Substitutions in a nanobody against an ATP synthase F1 delta/epsilon subunit domain

The target is the ATP synthase F1 complex delta/epsilon subunit N-terminal domain-containing protein from Spirochaetota.

Target sequence: MNEFRLVISSCLQIVYEGNVNYCGITTPDGSLGIEAHHEPFFALLREKSEIILKSGSNTRTIQAASGFLSFNENSCLIAAEVL

Starting nanobody, numbered sequentially from its first residue: QVQLQESGGGLVAAGGSLRLSCAASGNFYKILVMGWYRQAPGKERELVASIPDVGFPMYADSVKGRFTISRDNAKNTVYLAMASLKPEDTAVYYCAAIAIPRGPGGEPSPRAYKYWGQGTQVTVSS

Every structure and every verdict on binding below is computed, resting on a score of a modelled interface, and none of it has been measured.

Trial 1 combines p.Val33Ile, p.Met34Arg and p.Gly35Trp, all in CDR1 of the nanobody. In the starting design, which serves as the first template, Val33 lies against Leu12 of the target, while Met34 and Gly35 only graze that same leucine. By the model, the triple variant is much less likely to bind, so the template stays as it is. The model finds no placement it trusts for the new side chains. A charged arginine and a bulky tryptophan probably sit poorly beside a hydrophobic leucine, though the trial cannot say which substitution does the harm.

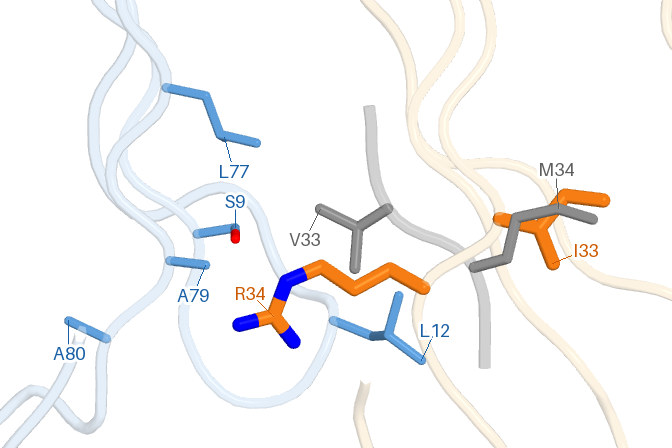
p.Met34Arg and p.Val33Ile laid onto the earlier design's pose, with the old side chains in gray, the new ones in orange, and target residues Ser9, Leu12, Leu77, Ala79 and Ala80 in blue. Only one of the repeated predictions is pictured each time, with dashes for its possible hydrogen bonds; the text goes by what most predictions agree on, which may be fewer bonds.

Trial 2 pairs p.Leu32Met in CDR1 with p.Ala112Leu in CDR3. Leu32 touches target residues Val7 and Leu77. Ala112 also meets Val7, and its backbone hydrogen-bonds to Glu17 of the target. The pair is predicted to weaken binding, and the template is kept. Neither new residue is placed with confidence. The extra bulk of leucine at 112 may be hard to fit, but the two changes are not separated.

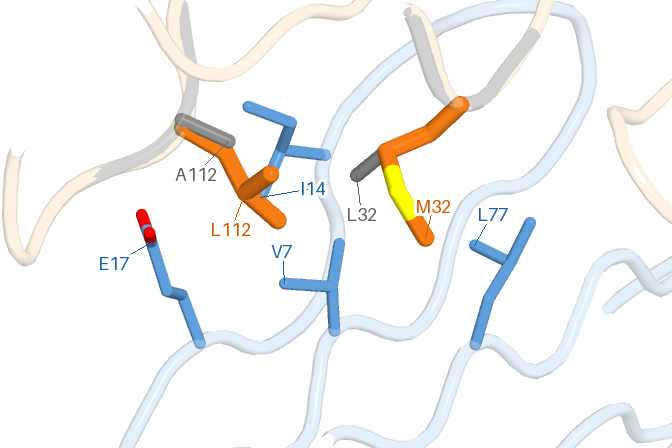
p.Ala112Leu and p.Leu32Met laid onto the earlier design's pose, near target residues Val7, Ile14, Glu17 and Leu77.

Trial 3 joins two CDR3 substitutions, p.Arg111Glu and p.Tyr113Val. Arg111 forms a salt bridge with Glu17 of the target, and Tyr113 makes slight contact with the target's Ile14. The model rates this variant more likely to bind, and it becomes the new template. Glu111 still lies against Glu17, now without the salt bridge, and Val113 keeps its slight contact with Ile14. Elsewhere in CDR3, Ile100 now rests on the target's Arg5, and the backbone of Ser109 hydrogen-bonds to it. A negative charge near Arg5 may help, but its closeness to Glu17 argues the other way, so the contacts leave the gain only partly explained.

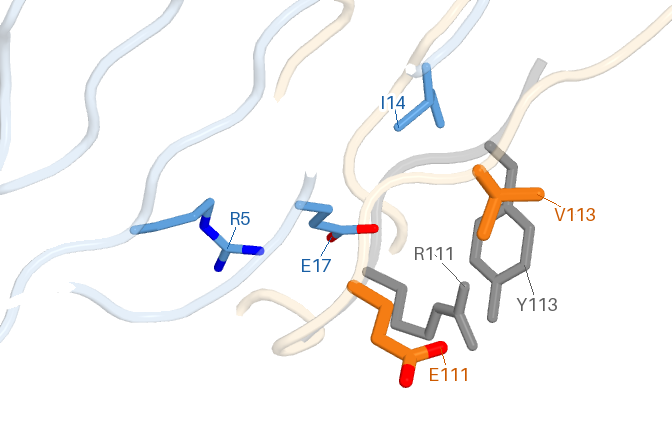
p.Arg111Glu and p.Tyr113Val, with target residues Arg5, Ile14 and Glu17.

Trial 4 is a single CDR2 substitution, p.Pro52Thr, at a proline that sits against Phe68 of the target. It is predicted to strengthen binding and is carried forward. Thr52 touches the target's Leu77 instead of Phe68. Nearby, the nanobody's Met58 gains contact with target residues Ala79 and Ala80, while its Phe56 gives up Phe42. The likely benefit is the added hydrophobic contact made by Met58, which seems to outweigh what Phe56 loses.

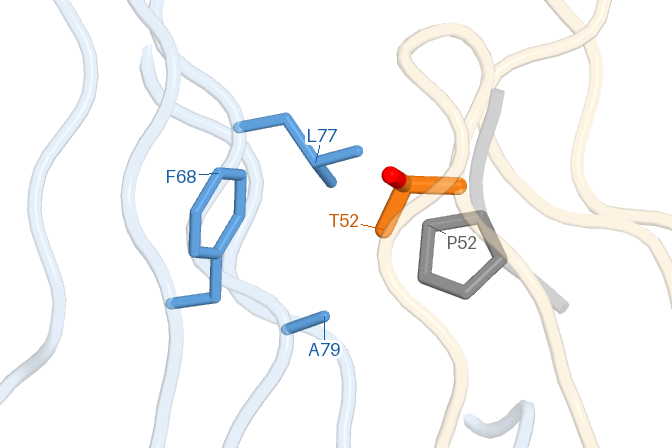
p.Pro52Thr, with target residues Phe68, Leu77 and Ala79.

Trial 5 brings in three aromatic residues: p.Leu32Trp, p.Phe56Tyr and p.Pro108Trp. Leu32 touches Val7 and Leu77 of the target, Phe56 in CDR2 covers Leu44 and Phe68, and Pro108 in CDR3 has no steady contact. Binding becomes much less likely in the model's view, and the template is retained. Yet the new side chains touch plenty. Trp32 spreads over target residues Val7, Ser9, Leu77, Ile78 and Ala79, Tyr56 reaches Leu44, Gly67 and Phe68, and Trp108 meets Ser75 and Leu77. Ala112 also regains Val7. Against that, Thr52 loses Leu77 and the Ser109 backbone loses its hydrogen bond to Arg5. Those losses may matter, but the contacts alone do not account for so large a drop.

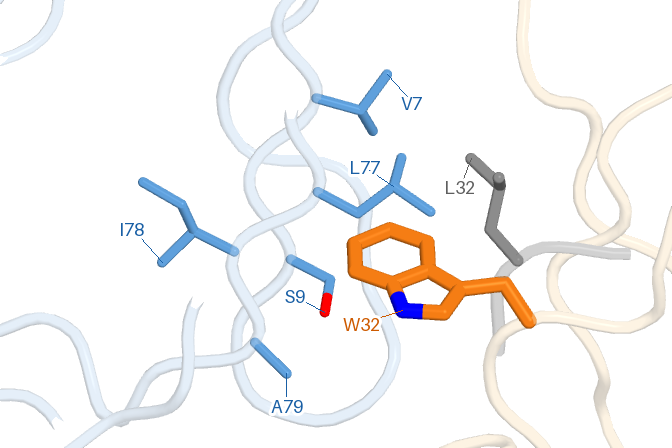
p.Leu32Trp, with target residues Val7, Ser9, Leu77, Ile78 and Ala79.

Trial 6 makes one change in CDR3, p.Ile98Arg. Ile98 lies against three consecutive target residues, Leu12, Gln13 and Ile14. The variant is much less likely to bind, by the model, and is not adopted. No reliable placement emerges for Arg98. Putting a charge where an isoleucine meets Leu12 and Ile14 is a plausible cause.

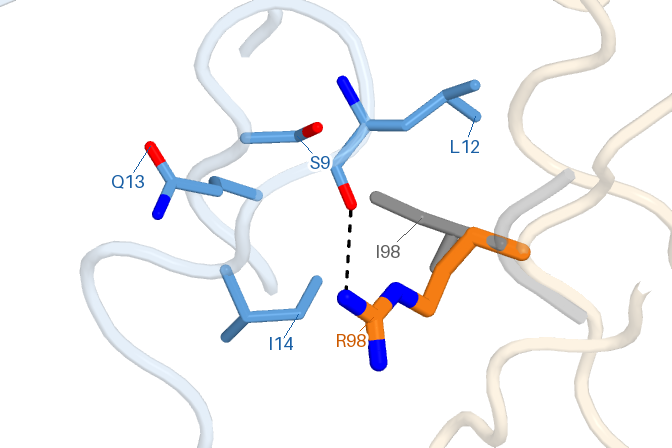
p.Ile98Arg, with target residues Ser9, Leu12, Gln13 and Ile14.

Trial 7 changes three CDR3 positions at once: p.Ile98Leu, p.Ser109Tyr and p.Lys114Pro. Besides the Ile98 contacts just described, the template has the Ser109 backbone bonded to Arg5 of the target, and the Lys114 side chain both touching Leu12 and hydrogen-bonding to its backbone. A large predicted loss of binding follows, and the template does not change. None of the three new residues is confidently placed. Proline cannot supply the hydrogen bond made by the lysine side chain, which is one likely cost among several possible ones.

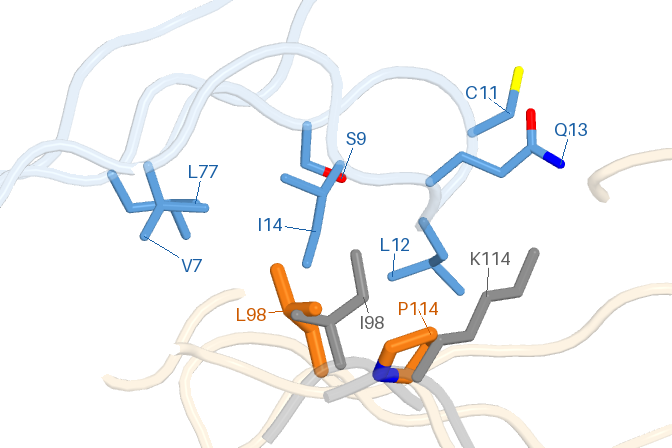
p.Ile98Leu and p.Lys114Pro, with target residues Val7, Ser9, Cys11, Leu12, Gln13, Ile14 and Leu77.

Trial 8 returns to CDR1 with p.Gly35Val alone, at a glycine that makes only slight contact with Leu12 of the target. The substitution is predicted to weaken binding severely, so the template stands. Where Val35 would settle is unclear in the model. Since glycine has no side chain, even valine's modest bulk may be too much here.

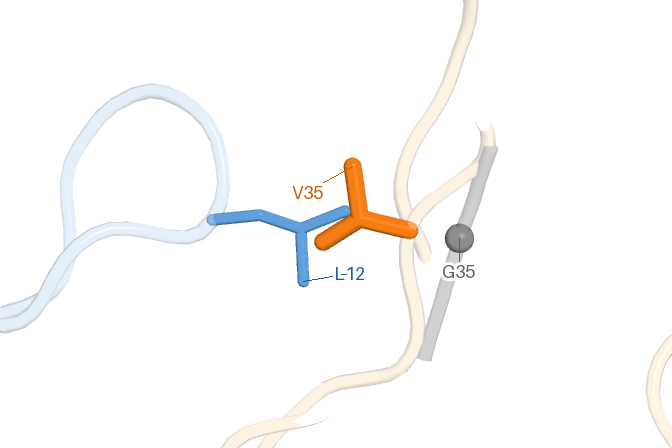
p.Gly35Val laid onto the earlier design's pose, near target residue Leu12.

Trial 9 tests p.Phe56Met in CDR2, where the phenylalanine covers target residues Leu44 and Phe68. The variant comes out less likely to bind, and the template remains in place. Met56 exchanges Leu44 for Phe42 while holding on to Phe68, and Met58 gains Phe68 as well. Methionine is hydrophobic but not aromatic, so the loss of the flat ring against Phe68 and its neighbours is a reasonable suspect.

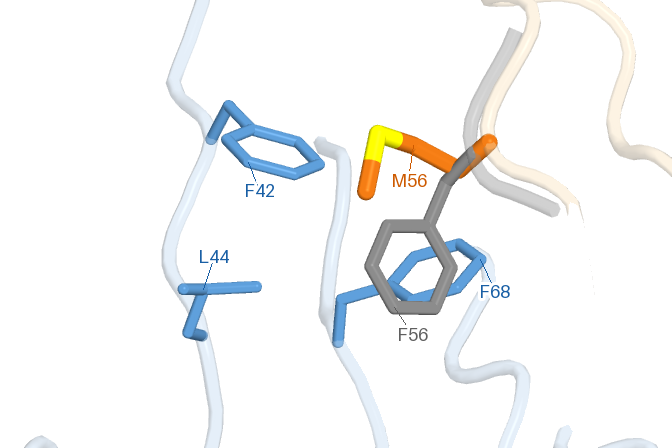
p.Phe56Met, with target residues Phe42, Leu44 and Phe68.

Trial 10 sets p.Glu107Tyr, p.Glu111Arg and p.Val113Tyr together in CDR3, the latter two restoring the starting residues. Glu107 has no steady contact, Glu111 lightly touches Arg5 and Glu17 of the target, and Val113 does the same with Ile14. The model now considers binding much less likely, and the template is unchanged. It cannot position any of the three new residues with confidence. Arg111 would bring a positive charge near the target's Arg5, a possible source of repulsion, though the substitutions are not tested apart.

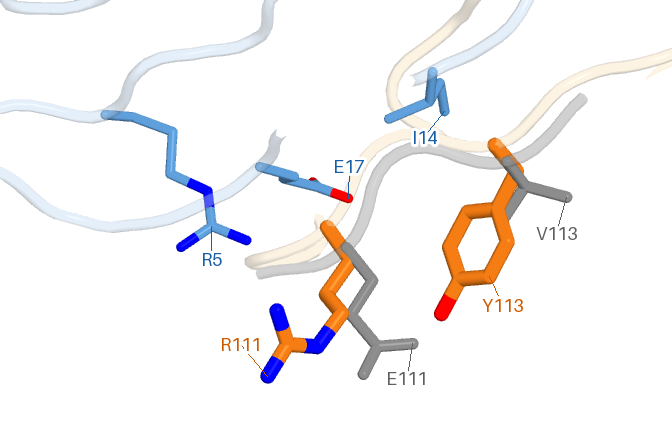
p.Glu111Arg and p.Val113Tyr, with target residues Arg5, Ile14 and Glu17.

Trial 11 combines p.Tyr29His in CDR1 with p.Pro104Arg and p.Val113Ala in CDR3. Tyr29 makes slight contact with Glu73 of the target, Pro104 has no steady contact, and Val113 grazes Ile14. This set is predicted to strengthen binding, and all three substitutions enter the template. The contacts do not show why: His29 and Arg104 have no steady partner, Ala113 still only grazes Ile14, and the Ser109 backbone loses its bond to Arg5.

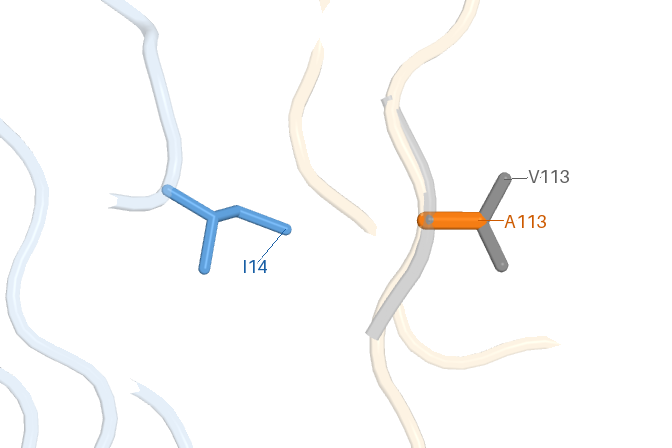
p.Val113Ala, with target residue Ile14.

Trial 12 isolates p.Ile98Leu, at the CDR3 isoleucine resting on target residues Leu12, Gln13 and Ile14. The result is a variant much less likely to bind, by the model, and the template is kept. Leu98 retains only Ile14. Around it, Tyr37 and Lys114 lose hydrogen bonds to the target's Gln13, and Leu47 loses Leu12. Leucine is as large and as hydrophobic as isoleucine but branches differently, so side-chain shape appears to matter here.

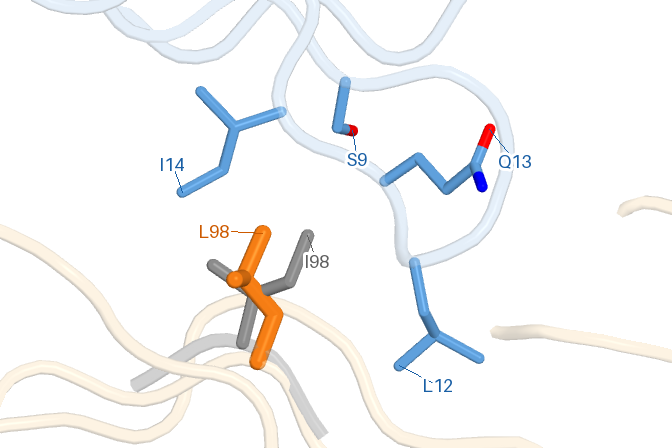
p.Ile98Leu, with target residues Ser9, Leu12, Gln13 and Ile14.

Trial 13 joins p.Leu32Trp, p.Asp53Thr and p.Ile98Asn. In the current template Leu32 touches the target's Val7, Asp53 in CDR2 brushes Ser70 and Leu77, and Ile98 holds its three contacts. Binding is predicted to weaken greatly, and the template carries on unaltered. No new side chain gets a dependable position. Polar asparagine is a poor substitute for isoleucine against Leu12 and Ile14, but the other two changes may contribute.

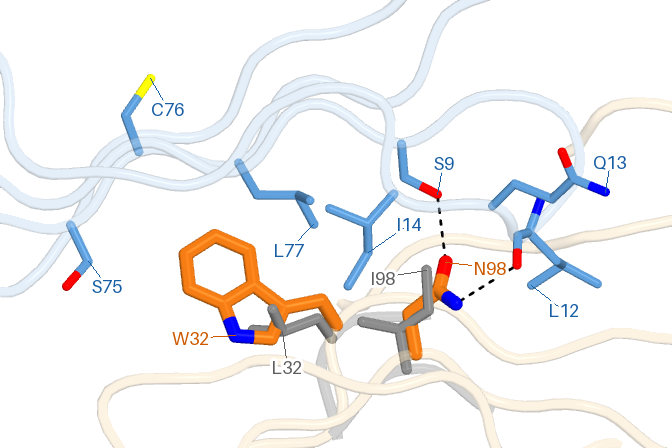
p.Ile98Asn and p.Leu32Trp, with target residues Ser9, Leu12, Gln13, Ile14, Ser75, Cys76 and Leu77.

Trial 14 combines p.Leu32Phe, p.Val33Gln and p.Phe56Tyr. Leu32 touches Val7 of the target, Val33 meets Leu12 and Leu77, and Phe56 covers Leu44, Gly67 and Phe68. The variant is less likely to bind, by the model, and is set aside. Phe32 reaches Val7, Ser75 and Leu77. Gln33 keeps Leu12 and hydrogen-bonds to Ser9, and Tyr56 keeps Leu44 and Phe68. Lys30 also gains a hydrogen bond to the target's Asn72, but Met58 loses Ala80 and Ile98 loses Gln13. Polar glutamine in place of valine may cost hydrophobic contact, although the trial does not single it out.

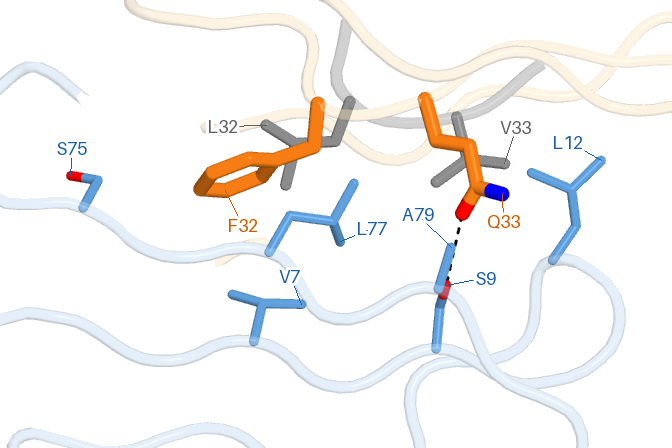
p.Val33Gln and p.Leu32Phe, with target residues Val7, Ser9, Leu12, Ser75, Leu77 and Ala79.

Trial 15 places p.Gly35Ile at the CDR1 glycine beside the target's Leu12. The model predicts much weaker binding, and the template holds. Ile35 has no trustworthy placement. As with valine, added bulk is the likely problem.

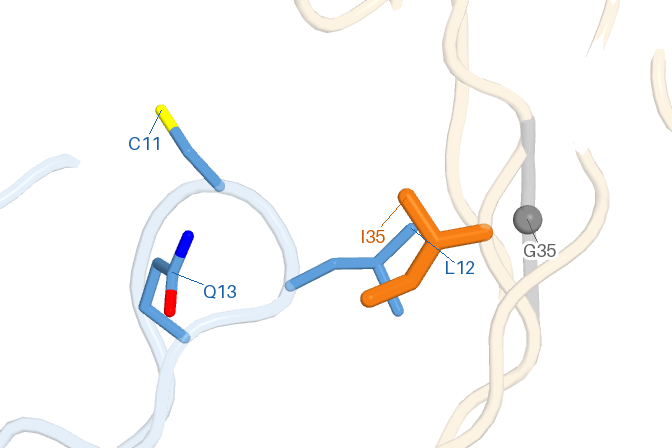
p.Gly35Ile laid onto the earlier design's pose, near target residues Cys11, Leu12 and Gln13.

Trial 16 is p.Leu32Ser alone, at the leucine touching Val7 of the target. Binding is much less likely in the model, and the template is not altered. Ser32 merely grazes Leu77, while Met58 loses Ala79 and Ile98 loses Gln13. A small polar side chain probably cannot replace leucine's hydrophobic contact.

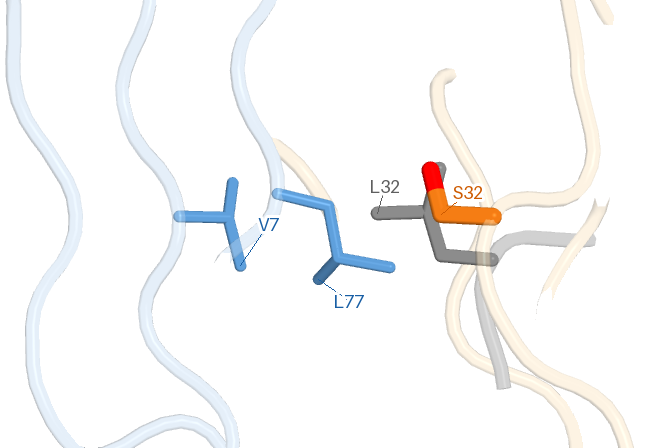
p.Leu32Ser, with target residues Val7 and Leu77.

Trial 17 is p.Ser50Phe in CDR2, where the serine lies against Leu12 of the target. The substitution is predicted to weaken binding by a wide margin, leaving the template as before. Phe50 is not confidently placed, and a large ring in serine's place is probably too big.

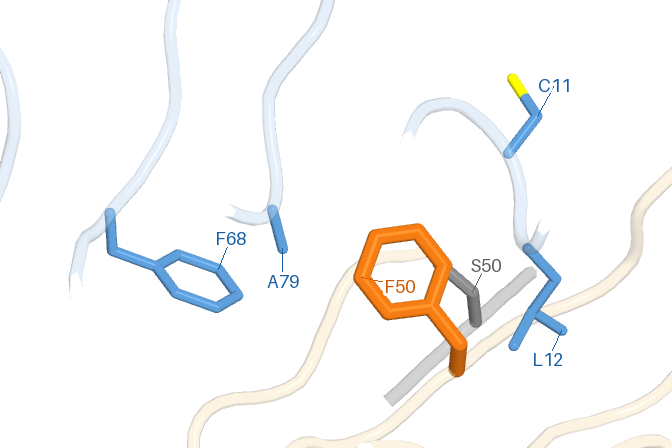
p.Ser50Phe, with target residues Cys11, Leu12, Phe68 and Ala79.

Trial 18 is p.Ala96Met in CDR3, at an alanine that lightly touches Leu12 of the target. The variant is judged much less likely to bind, and the template is retained. Met96 finds no clear position, and its longer side chain may not fit.

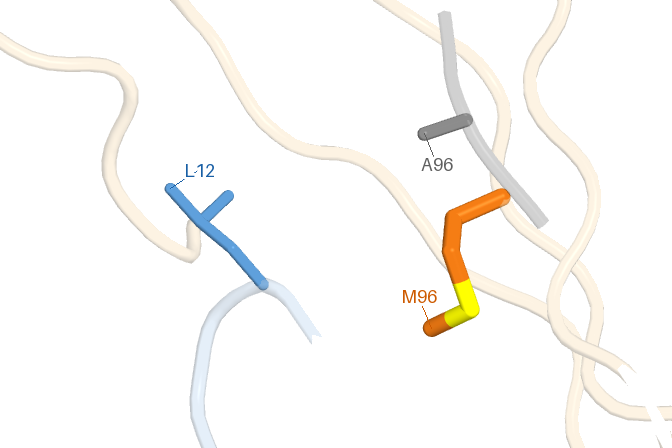
p.Ala96Met, with target residue Leu12.

The best design is therefore the template set in trial 11. It differs from the starting nanobody by p.Tyr29His, p.Pro52Thr, p.Pro104Arg, p.Arg111Glu and p.Tyr113Ala, and is predicted to be far more likely to bind.

Final nanobody: QVQLQESGGGLVAAGGSLRLSCAASGNFHKILVMGWYRQAPGKERELVASITDVGFPMYADSVKGRFTISRDNAKNTVYLAMASLKPEDTAVYYCAAIAIPRGRGGEPSPEAAKYWGQGTQVTVSS

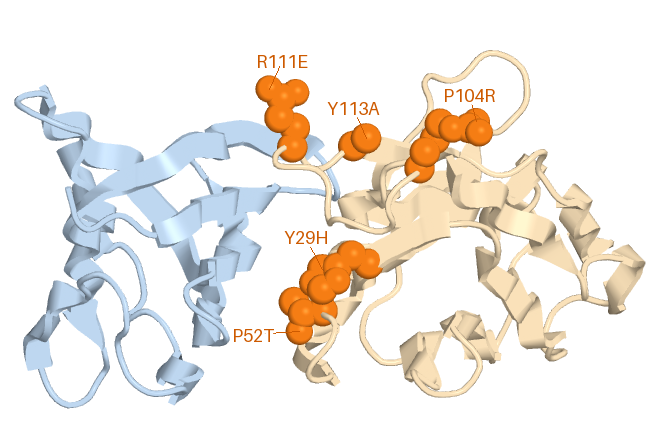
The whole final complex, with the target in pale blue, the nanobody in pale orange, and the side chains that differ from the start as orange spheres.

The predictions favor a binder that surrounds the target's Leu12 with close-fitting, mostly hydrophobic side chains. Position 98 wants isoleucine: arginine and even leucine fail there on their own. Position 32 favors leucine. Serine alone fails, and methionine, phenylalanine and tryptophan appear only in losing combinations. Small residues suit positions 35, 50 and 96, where every larger side chain tried goes with a large predicted loss.

In CDR2, Phe56 serves the patch around Leu44 and Phe68 better than methionine does, while tyrosine remains unresolved because it was never tried alone. Thr52 is favored over proline, and Met58 covers Ala79, Ala80 and Glu81. Lys114 supplies side-chain hydrogen bonds to Gln13 and the backbone of Leu12, and the backbones of Pro110 and Ala112 bond to Arg5 and Glu17.

Glutamate at 111 and a small residue at 113 look favorable, but both were tested only in combinations, as were Tyr29His and Pro104Arg. The clearest things to avoid are bulk at the small positions beside Leu12 and polar or charged groups in place of Ile98 or Leu32. Extra contact area is no guarantee either, as the tryptophan-bearing variant of trial 5 shows.